# Nanobody edits at the surface of a DUF4174 protein

The target is a DUF4174 domain-containing protein from Gammaproteobacteria.

Target sequence: MRKFLLASLFSTLIGAGSAGAATLDDLQWDYRVIAVFTPTDTAGEQAAGELSNTVGIAGRDIAWFVASPDAMHSNLSQPIERSSITALHDTGGFQAVLVGKDGGVKARQSESLDIKAFFDEIDSMPMRQQEMQQQ

Starting nanobody, numbered sequentially along its chain: EVQLVESGGGLVQAGGSLRLSCAASGFTVSKYSTYWYRQAPGKEREWVAAINEKGSTKYADSVKGRFTISRDNSKNTVYLQMNSLKPEDTAVYYCNVDITADPTRAQHYWGQGTQVTVSS

Predicted complex (target, then binder):
Amino acid sequence: MRKFLLASLFSTLIGAGSAGAATLDDLQWDYRVIAVFTPTDTAGEQAAGELSNTVGIAGRDIAWFVASPDAMHSNLSQPIERSSITALHDTGGFQAVLVGKDGGVKARQSESLDIKAFFDEIDSMPMRQQEMQQQ
Amino acid sequence: EVQLVESGGGLVQAGGSLRLSCAASGFTVSKYSTYWYRQAPGKEREWVAAINEKGSTKYADSVKGRFTISRDNSKNTVYLQMNSLKPEDTAVYYCNVDITADPTRAQHYWGQGTQVTVSS
Repeated sequence: MRKFLLASLFSTLIGAGSAGAATLDDLQWDYRVIAVFTPTDTAGEQAAGELSNTVGIAGRDIAWFVASPDAMHSNLSQPIERSSITALHDTGGFQAVLVGKDGGVKARQSESLDIKAFFDEIDSMPMRQQEMQQQ
Repeated sequence: EVQLVESGGGLVQAGGSLRLSCAASGFTVSKYSTYWYRQAPGKEREWVAAINEKGSTKYADSVKGRFTISRDNSKNTVYLQMNSLKPEDTAVYYCNVDITADPTRAQHYWGQGTQVTVSS
């Protein structure tokens, strides 16, 4: 299993959308995804800071993305097409979305980002429980 | 109500084949991912294979090339074709599906299991 460990580094694509690169489908079976949609760039910077400072992201194979009006932040160095990420957003305001390795949405948060709750959801999954036994 | 019922297990000689079925009711199986797990006596449950809503599949290394997961949407059923069976494949086999009944939470459902016994 190939993993990217980027806990202390994130990329910002300020003022530009990703074009023609990989999509979330290319992450399937290798990564879980946390996608956060914020109504302002300042809230996006705060959410990206929280994610980048959280221990346990890499150990759960999480690729995270924070989409704000003018920017995208991620722990992956490889660009991912913005439209594949924003397709997860089903409201007009803040939302955080957890996607499993199978590509299915597992949880949504509508008020604020709660990384601990997403970790609890991941850790309850049978596939994750097996991973923890092999680590 | 969501139900998963496994069938097709049995006793088979090493090198033989079996096909397991996971019949789903109460939901449309093609909308979600279905997983096969197995558990041998005294051991932890082990993931075996998965198929997602798009038909993409993934296998544990121990079964890759020998087992094939597939889905028949008209029968609302997922299959595990197991070829070249080995004694270490002996286990109770379970299907599992991750269905969201509340859009803020995933829900995991399990079948009752079907026994596979591979004799040398």

Every structure here is a prediction, and each effect on binding is judged from how the modelled interface is rated, with nothing measured in the laboratory.

## CDR3 beside the target's K106 and M125

The first candidate carries A106→L in the nanobody's CDR3, and it ranks better than the starting design. The alanine rests against the target's K106 (the shared number is a coincidence), and their backbones form a hydrogen bond. Leucine still touches that lysine but also reaches the target's M125, while its backbone now bonds to the target's E121. Nearby, the nanobody's H108 gains a hydrogen bond to the backbone of the target's S124, and its D98 loses a salt bridge to K106.

Methionine is nonpolar, as is much of a lysine side chain, so leucine probably helps by covering greasy surface that alanine is too short to reach. This candidate becomes the template, the design on which further edits are made.

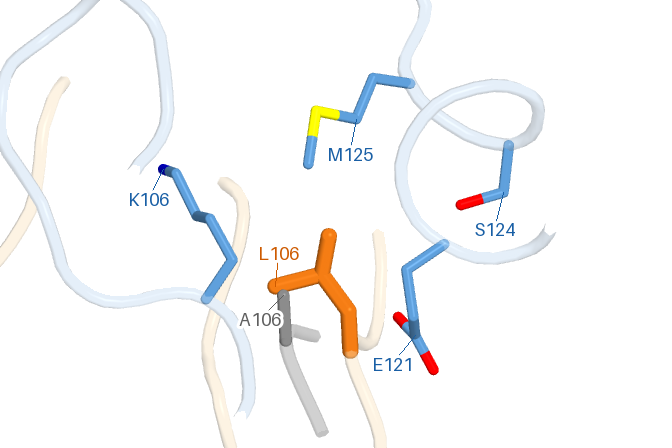
A106→L near the target's K106, E121, S124 and M125, with the old side chain in gray, the new one in orange and target residues in blue. Dashes in these pictures mark polar contacts in a single prediction; some don't hold up in repeat predictions, and the text doesn't count them.

## CDR1, CDR2 and CDR3 along the target's D102 loop and P126

With S33→Q/E53→Y, the ranking stays about the same. In CDR1, serine donates a hydrogen bond to the target's D102, whereas glutamine touches the aspartate without bonding to it. In CDR2, E53 only grazes the target's loop from D102 to G104, and tyrosine likewise just brushes G103 and G104. The serine's bond may be dispensable, although paired edits can mask each other. Neither is kept.

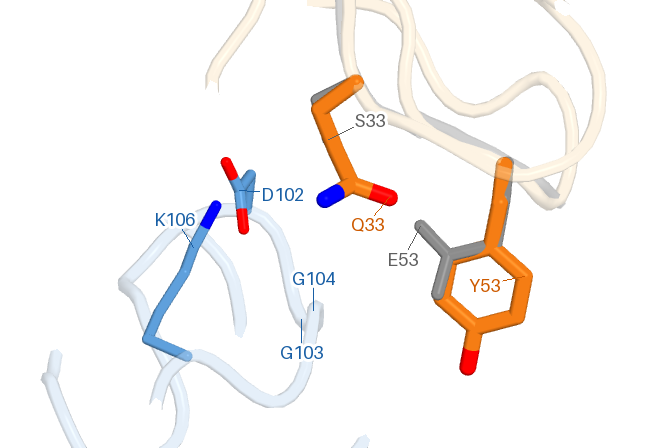
S33→Q/E53→Y beside the target's D102, G103, G104 and K106.

The next candidate, E53→F/D98→L, ranks better than the template. Phenylalanine lies against the target's G103 and G104, where the absence of side chains leaves backbone open to a flat ring. In CDR3, D98 has had little contact with the target since losing its salt bridge, and leucine in its place settles against the target's M125 and P126. The nanobody's T100 also gains a hydrogen bond to the backbone of the target's V105, while its H108 loses both the bond to the S124 backbone and its contact with M125.

Each edit replaces a loosely engaged acid with a nonpolar group that makes real contact. Either could explain the gain, and both enter the template.

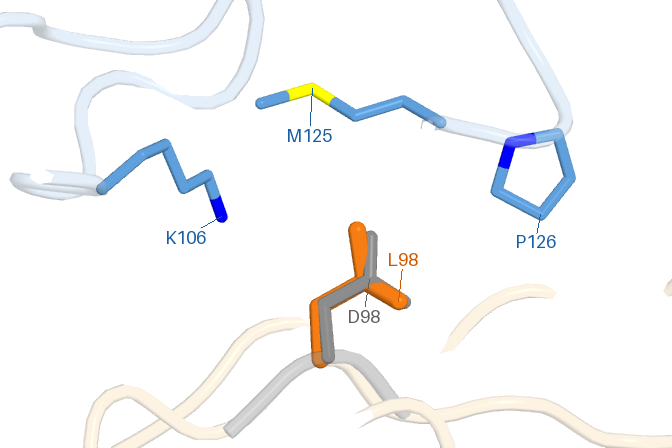
D98→L with the target's K106, M125 and P126.

S33→A/H108→V also ranks better. Alanine stays against the target's D102 but cannot hydrogen-bond through its side chain. In CDR3, histidine touches and bonds to the target's S124, whereas valine sits against P126. The nanobody's T100 picks up a hydrogen bond to the backbone of the target's K106.

Valine plausibly suits the nonpolar proline ring, joining L98 and the framework's Y37 and W110 around it, though its share cannot be separated from the alanine's. Polar side-chain contacts disappear at both positions and the design still improves, so a hydrogen bond is not automatically worth preserving. Both edits are carried forward.

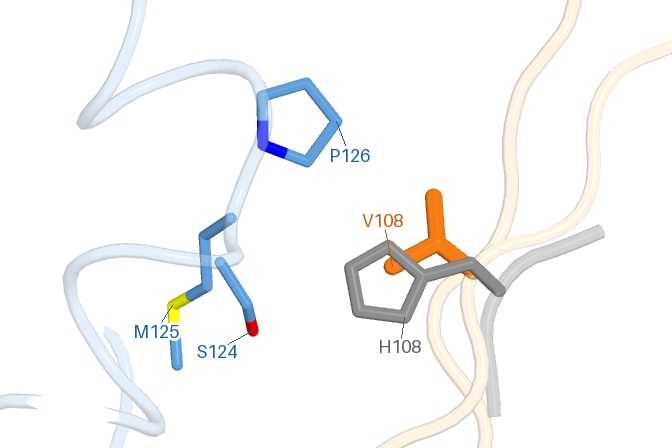
H108→V alongside the target's S124, M125 and P126.

N96→Y, at the base of CDR3, leaves the candidate ranking far worse. Asparagine scarcely reaches the target's P126, and tyrosine presses against it. However, the nanobody's L98 and V108 both lose that proline, and T100 loses its bond to the target's K106 backbone. New contacts from L98 to the target's K106 and from L106 to its E121 do not compensate. The likely cause is crowding, with the large ring displacing neighbours that already fit. The template keeps N96.

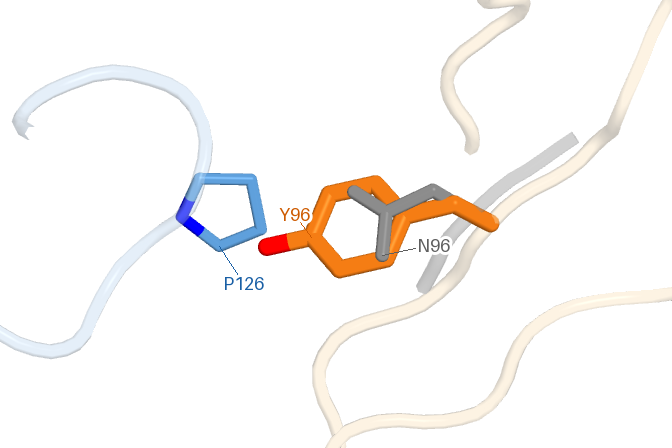
N96→Y next to the target's P126.

## CDR2 around the target's W29 and D25

The CDR2 pair A50→T/N52→I ranks far worse than the template. The variant has no reliably predicted binding arrangement, so only the old contacts can be read. A50 fits against the target's W29. N52 touches W29 and D102 and hydrogen-bonds to the target's Q28 and to the backbone of D102. Isoleucine cannot supply that side-chain hydrogen bonding, and threonine adds bulk beside the tryptophan. Either change might be responsible, and both are dropped.

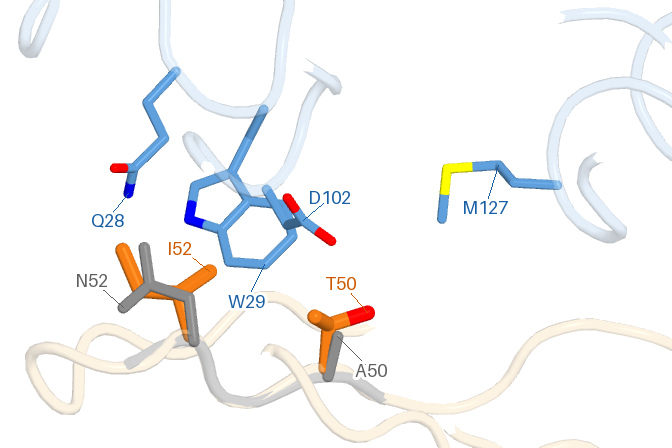
A50→T/N52→I, laid onto the template's pose, with the target's Q28, W29, D102 and M127.

On its own, K54→Q makes no real difference to the ranking. This CDR2 lysine forms a salt bridge with the target's D25, and glutamine trades it for a hydrogen bond to the target's Q28. A neutral polar contact seems to serve about as well as the charge pair, perhaps because water competes with both. K54 stays in the template.

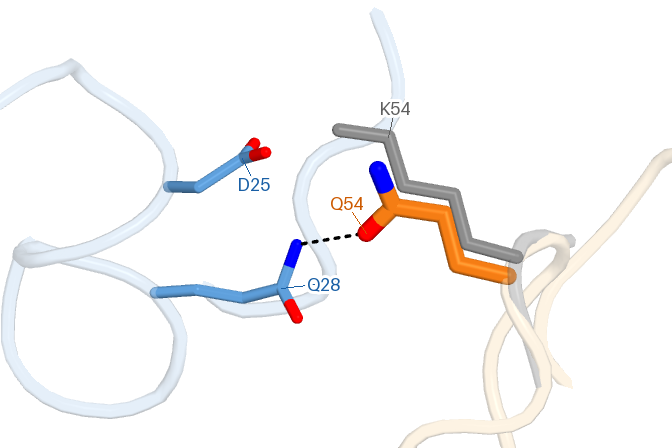
K54→Q near the target's D25 and Q28.

A50→V/V108→T ranks far worse. The prediction cannot place this nanobody on the target with confidence, so the new contacts are unknown. In the template, A50 meets the target's W29 and V108 meets its P126. Threonine has roughly the shape of valine but would bring a hydroxyl to a nonpolar contact. Valine at position 50, like the earlier threonine, branches at its first side-chain carbon and may be too wide there. The pair is discarded.

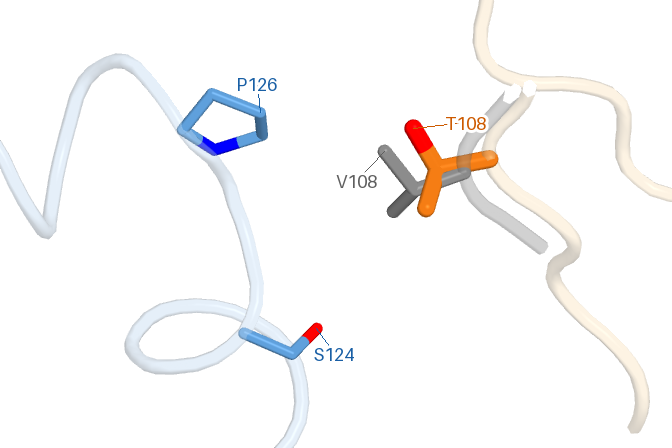
V108→T, overlaid on the template's pose, beside the target's S124 and P126.

For A50→P/R105→V, the result is a ranking level with the template. Proline preserves the contact with the target's W29, and the framework's W47 gains one with the target's Q130. In CDR3, R105 only skims the target's E121, and valine finds no lasting partner. Position 50 can therefore accept something other than alanine, possibly because proline's compact ring curls back to the backbone. With no gain, neither edit is adopted.

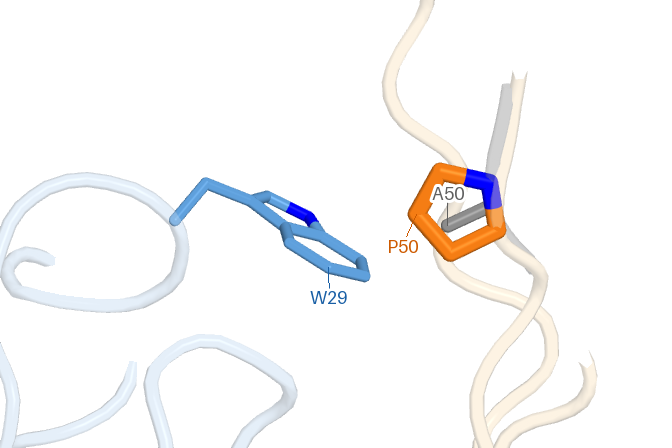
A50→P against the target's W29.

## CDR3 between the target's K106 and E121

The single edit L106→E ranks worse. Glutamate keeps contact with the target's K106 and forms a salt bridge with it, and the residue's backbone bonds to the target's E121. But the contact with M125 is gone, the new negative charge lies close to that of E121, and the nanobody's T100 loses its bond to the K106 backbone. With both a positive and a negative target residue nearby, attraction to one apparently comes with repulsion from the other. Leucine avoids this conflict and is retained.

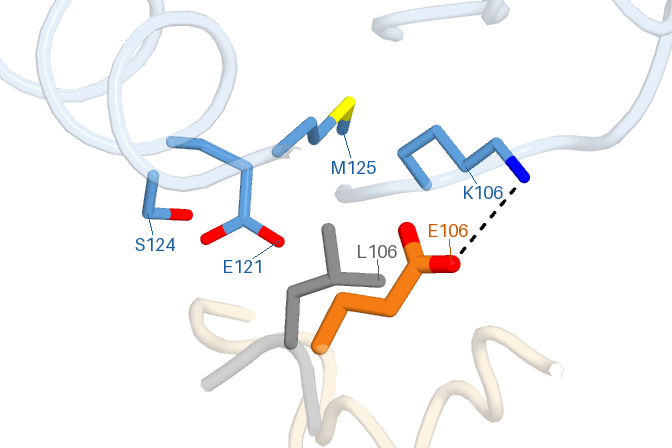
L106→E among the target's K106, E121, S124 and M125.

A candidate with L98→R/L106→A comes out ranking far worse. Arginine forms a salt bridge with the target's E121 but gives up leucine's contacts with M125 and P126. Alanine at 106 makes no consistent contact, and the nanobody's V108 comes away from P126. The framework's E44 gains a hydrogen bond to the target's Q133. Together the edits strip much of CDR3's nonpolar cover from M125 and P126, which the new polar bonds seem unable to replace. Both leucines stay.

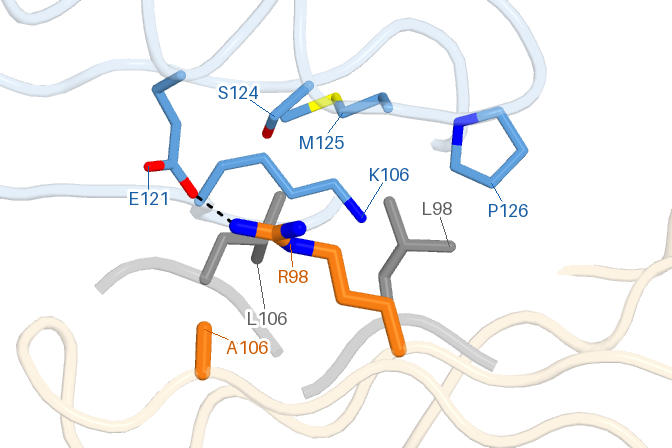
L98→R/L106→A with the target's K106, E121, S124, M125 and P126.

P103→L/L106→R ranks far worse as well. The nanobody's P103 hardly meets the target's A107 and R108, while leucine rests against R108. Arginine at 106 forms a salt bridge with the target's E121, bonds to S124 and still touches M125. It no longer lies against the target's K106, however, and T100 again loses its bond to that residue's backbone.

So large a drop is not obvious from these contacts. Removing proline may loosen CDR3, or arginine may sit poorly near the target's lysine. The template is unchanged.

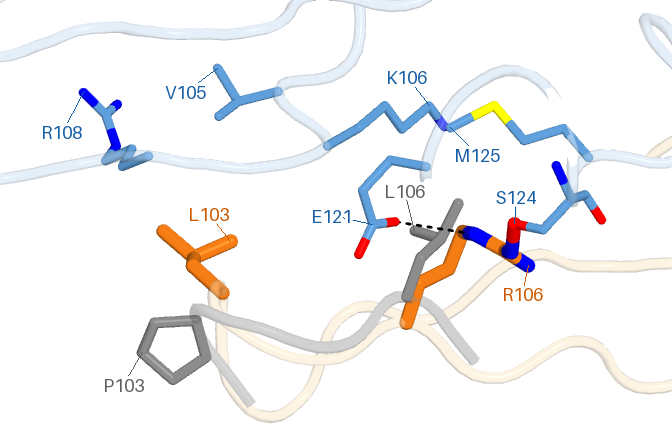
P103→L/L106→R near the target's V105, K106, R108, E121, S124 and M125.

## CDR2 and CDR3 on the two sides of the site

K54→N/N96→M gives a far worse ranking. Asparagine, shorter than lysine or glutamine, loses the salt bridge to the target's D25 and only brushes Q28. Methionine reaches the target's P126, and the nanobody's L98 loses its hold there, just as it does with tyrosine at 96. That repetition points toward crowding, although the lost polar contact at 54 may contribute. Neither edit is kept.

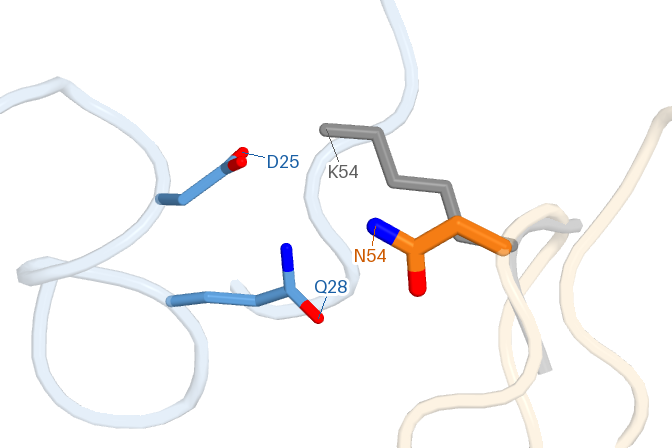
K54→N beside the target's D25 and Q28.

With A50→T/L106→V, the candidate ranks far worse and is discarded. No dependable model of the complex emerges to show what becomes of A50's contact with the target's W29, or L106's with its K106 and M125. Valine may be too short to span the latter pair. Still, every candidate with threonine or valine at 50 has lost a well-defined binding arrangement, whatever its other edit. That casts suspicion on branching at this position, though no single-edit candidate confirms it.

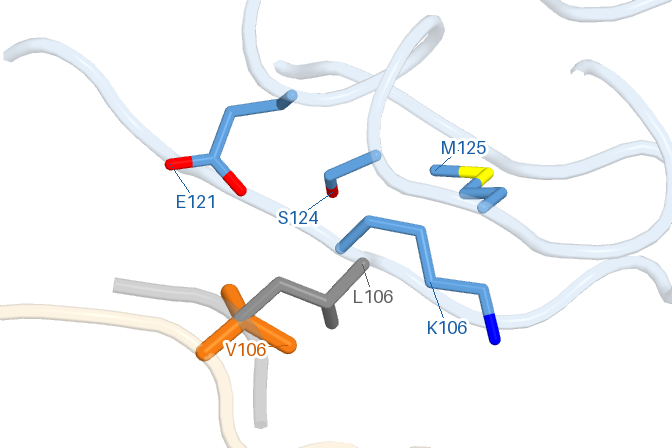
L106→V, superimposed on the template's pose, with the target's K106, E121, S124 and M125.

K54→Q/K58→M, both in CDR2, ranks about even with the template. Glutamine replaces the salt bridge with hydrogen bonds to the target's D25 and Q28. Methionine lies against the target's W29 as lysine did, suggesting that the tryptophan needs a long nonpolar chain more than a terminal charge. The template keeps both lysines.

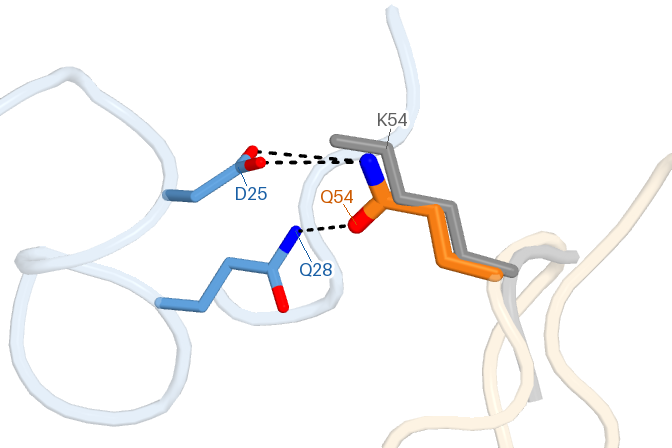
K54→Q with the target's D25 and Q28.

## What the target asks of a binder

The best design overall carries S33→A/E53→F/D98→L/L106 in place of A106/H108→V. It ranks far better than the starting nanobody, and its interface is predicted with confidence.

Final sequence: EVQLVESGGGLVQAGGSLRLSCAASGFTVSKYATYWYRQAPGKEREWVAAINFKGSTKYADSVKGRFTISRDNSKNTVYLQMNSLKPEDTAVYYCNVLITADPTRLQVYWGQGTQVTVSS

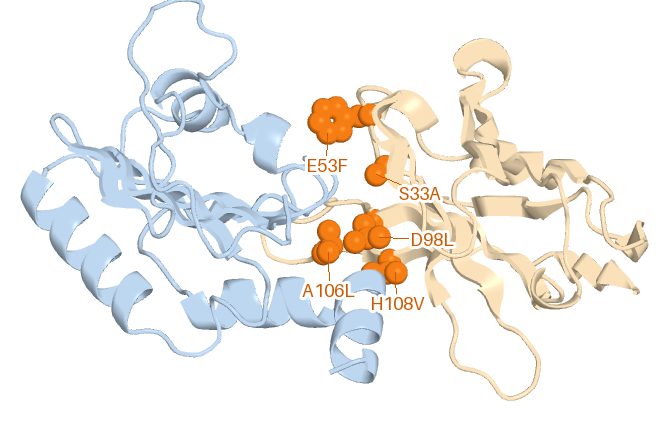
The final complex, with the target in pale blue, the nanobody in pale orange and the side chains that differ from the start as orange spheres.

The predictions favor nonpolar cover over the target's M125 and P126: leucines at nanobody positions 98 and 106 and valine at 108, of which only L106 shows its benefit as a single edit. The framework's Y35, Y37, W47 and W110, never varied here, extend the cover across P126 and M127. T100 bonds to the backbone of the target's K106.

Around the target's W29 and D102 loop, the models favor compact alanine or proline at nanobody position 50 and an intact hydrogen-bonding set of Y35, N52 and S56. A33 and F53 suit this region too, though each arrived with another edit. Position 54 accepts lysine or glutamine, both long enough to reach a polar partner, and position 58 accepts lysine or methionine.

The predictions argue against bulk at 96, charge at 106 and, less certainly, charge at 98 or threonine or valine at 50. On this target, a new salt bridge or contact is not expected to strengthen binding if it disturbs the nonpolar fit already in place.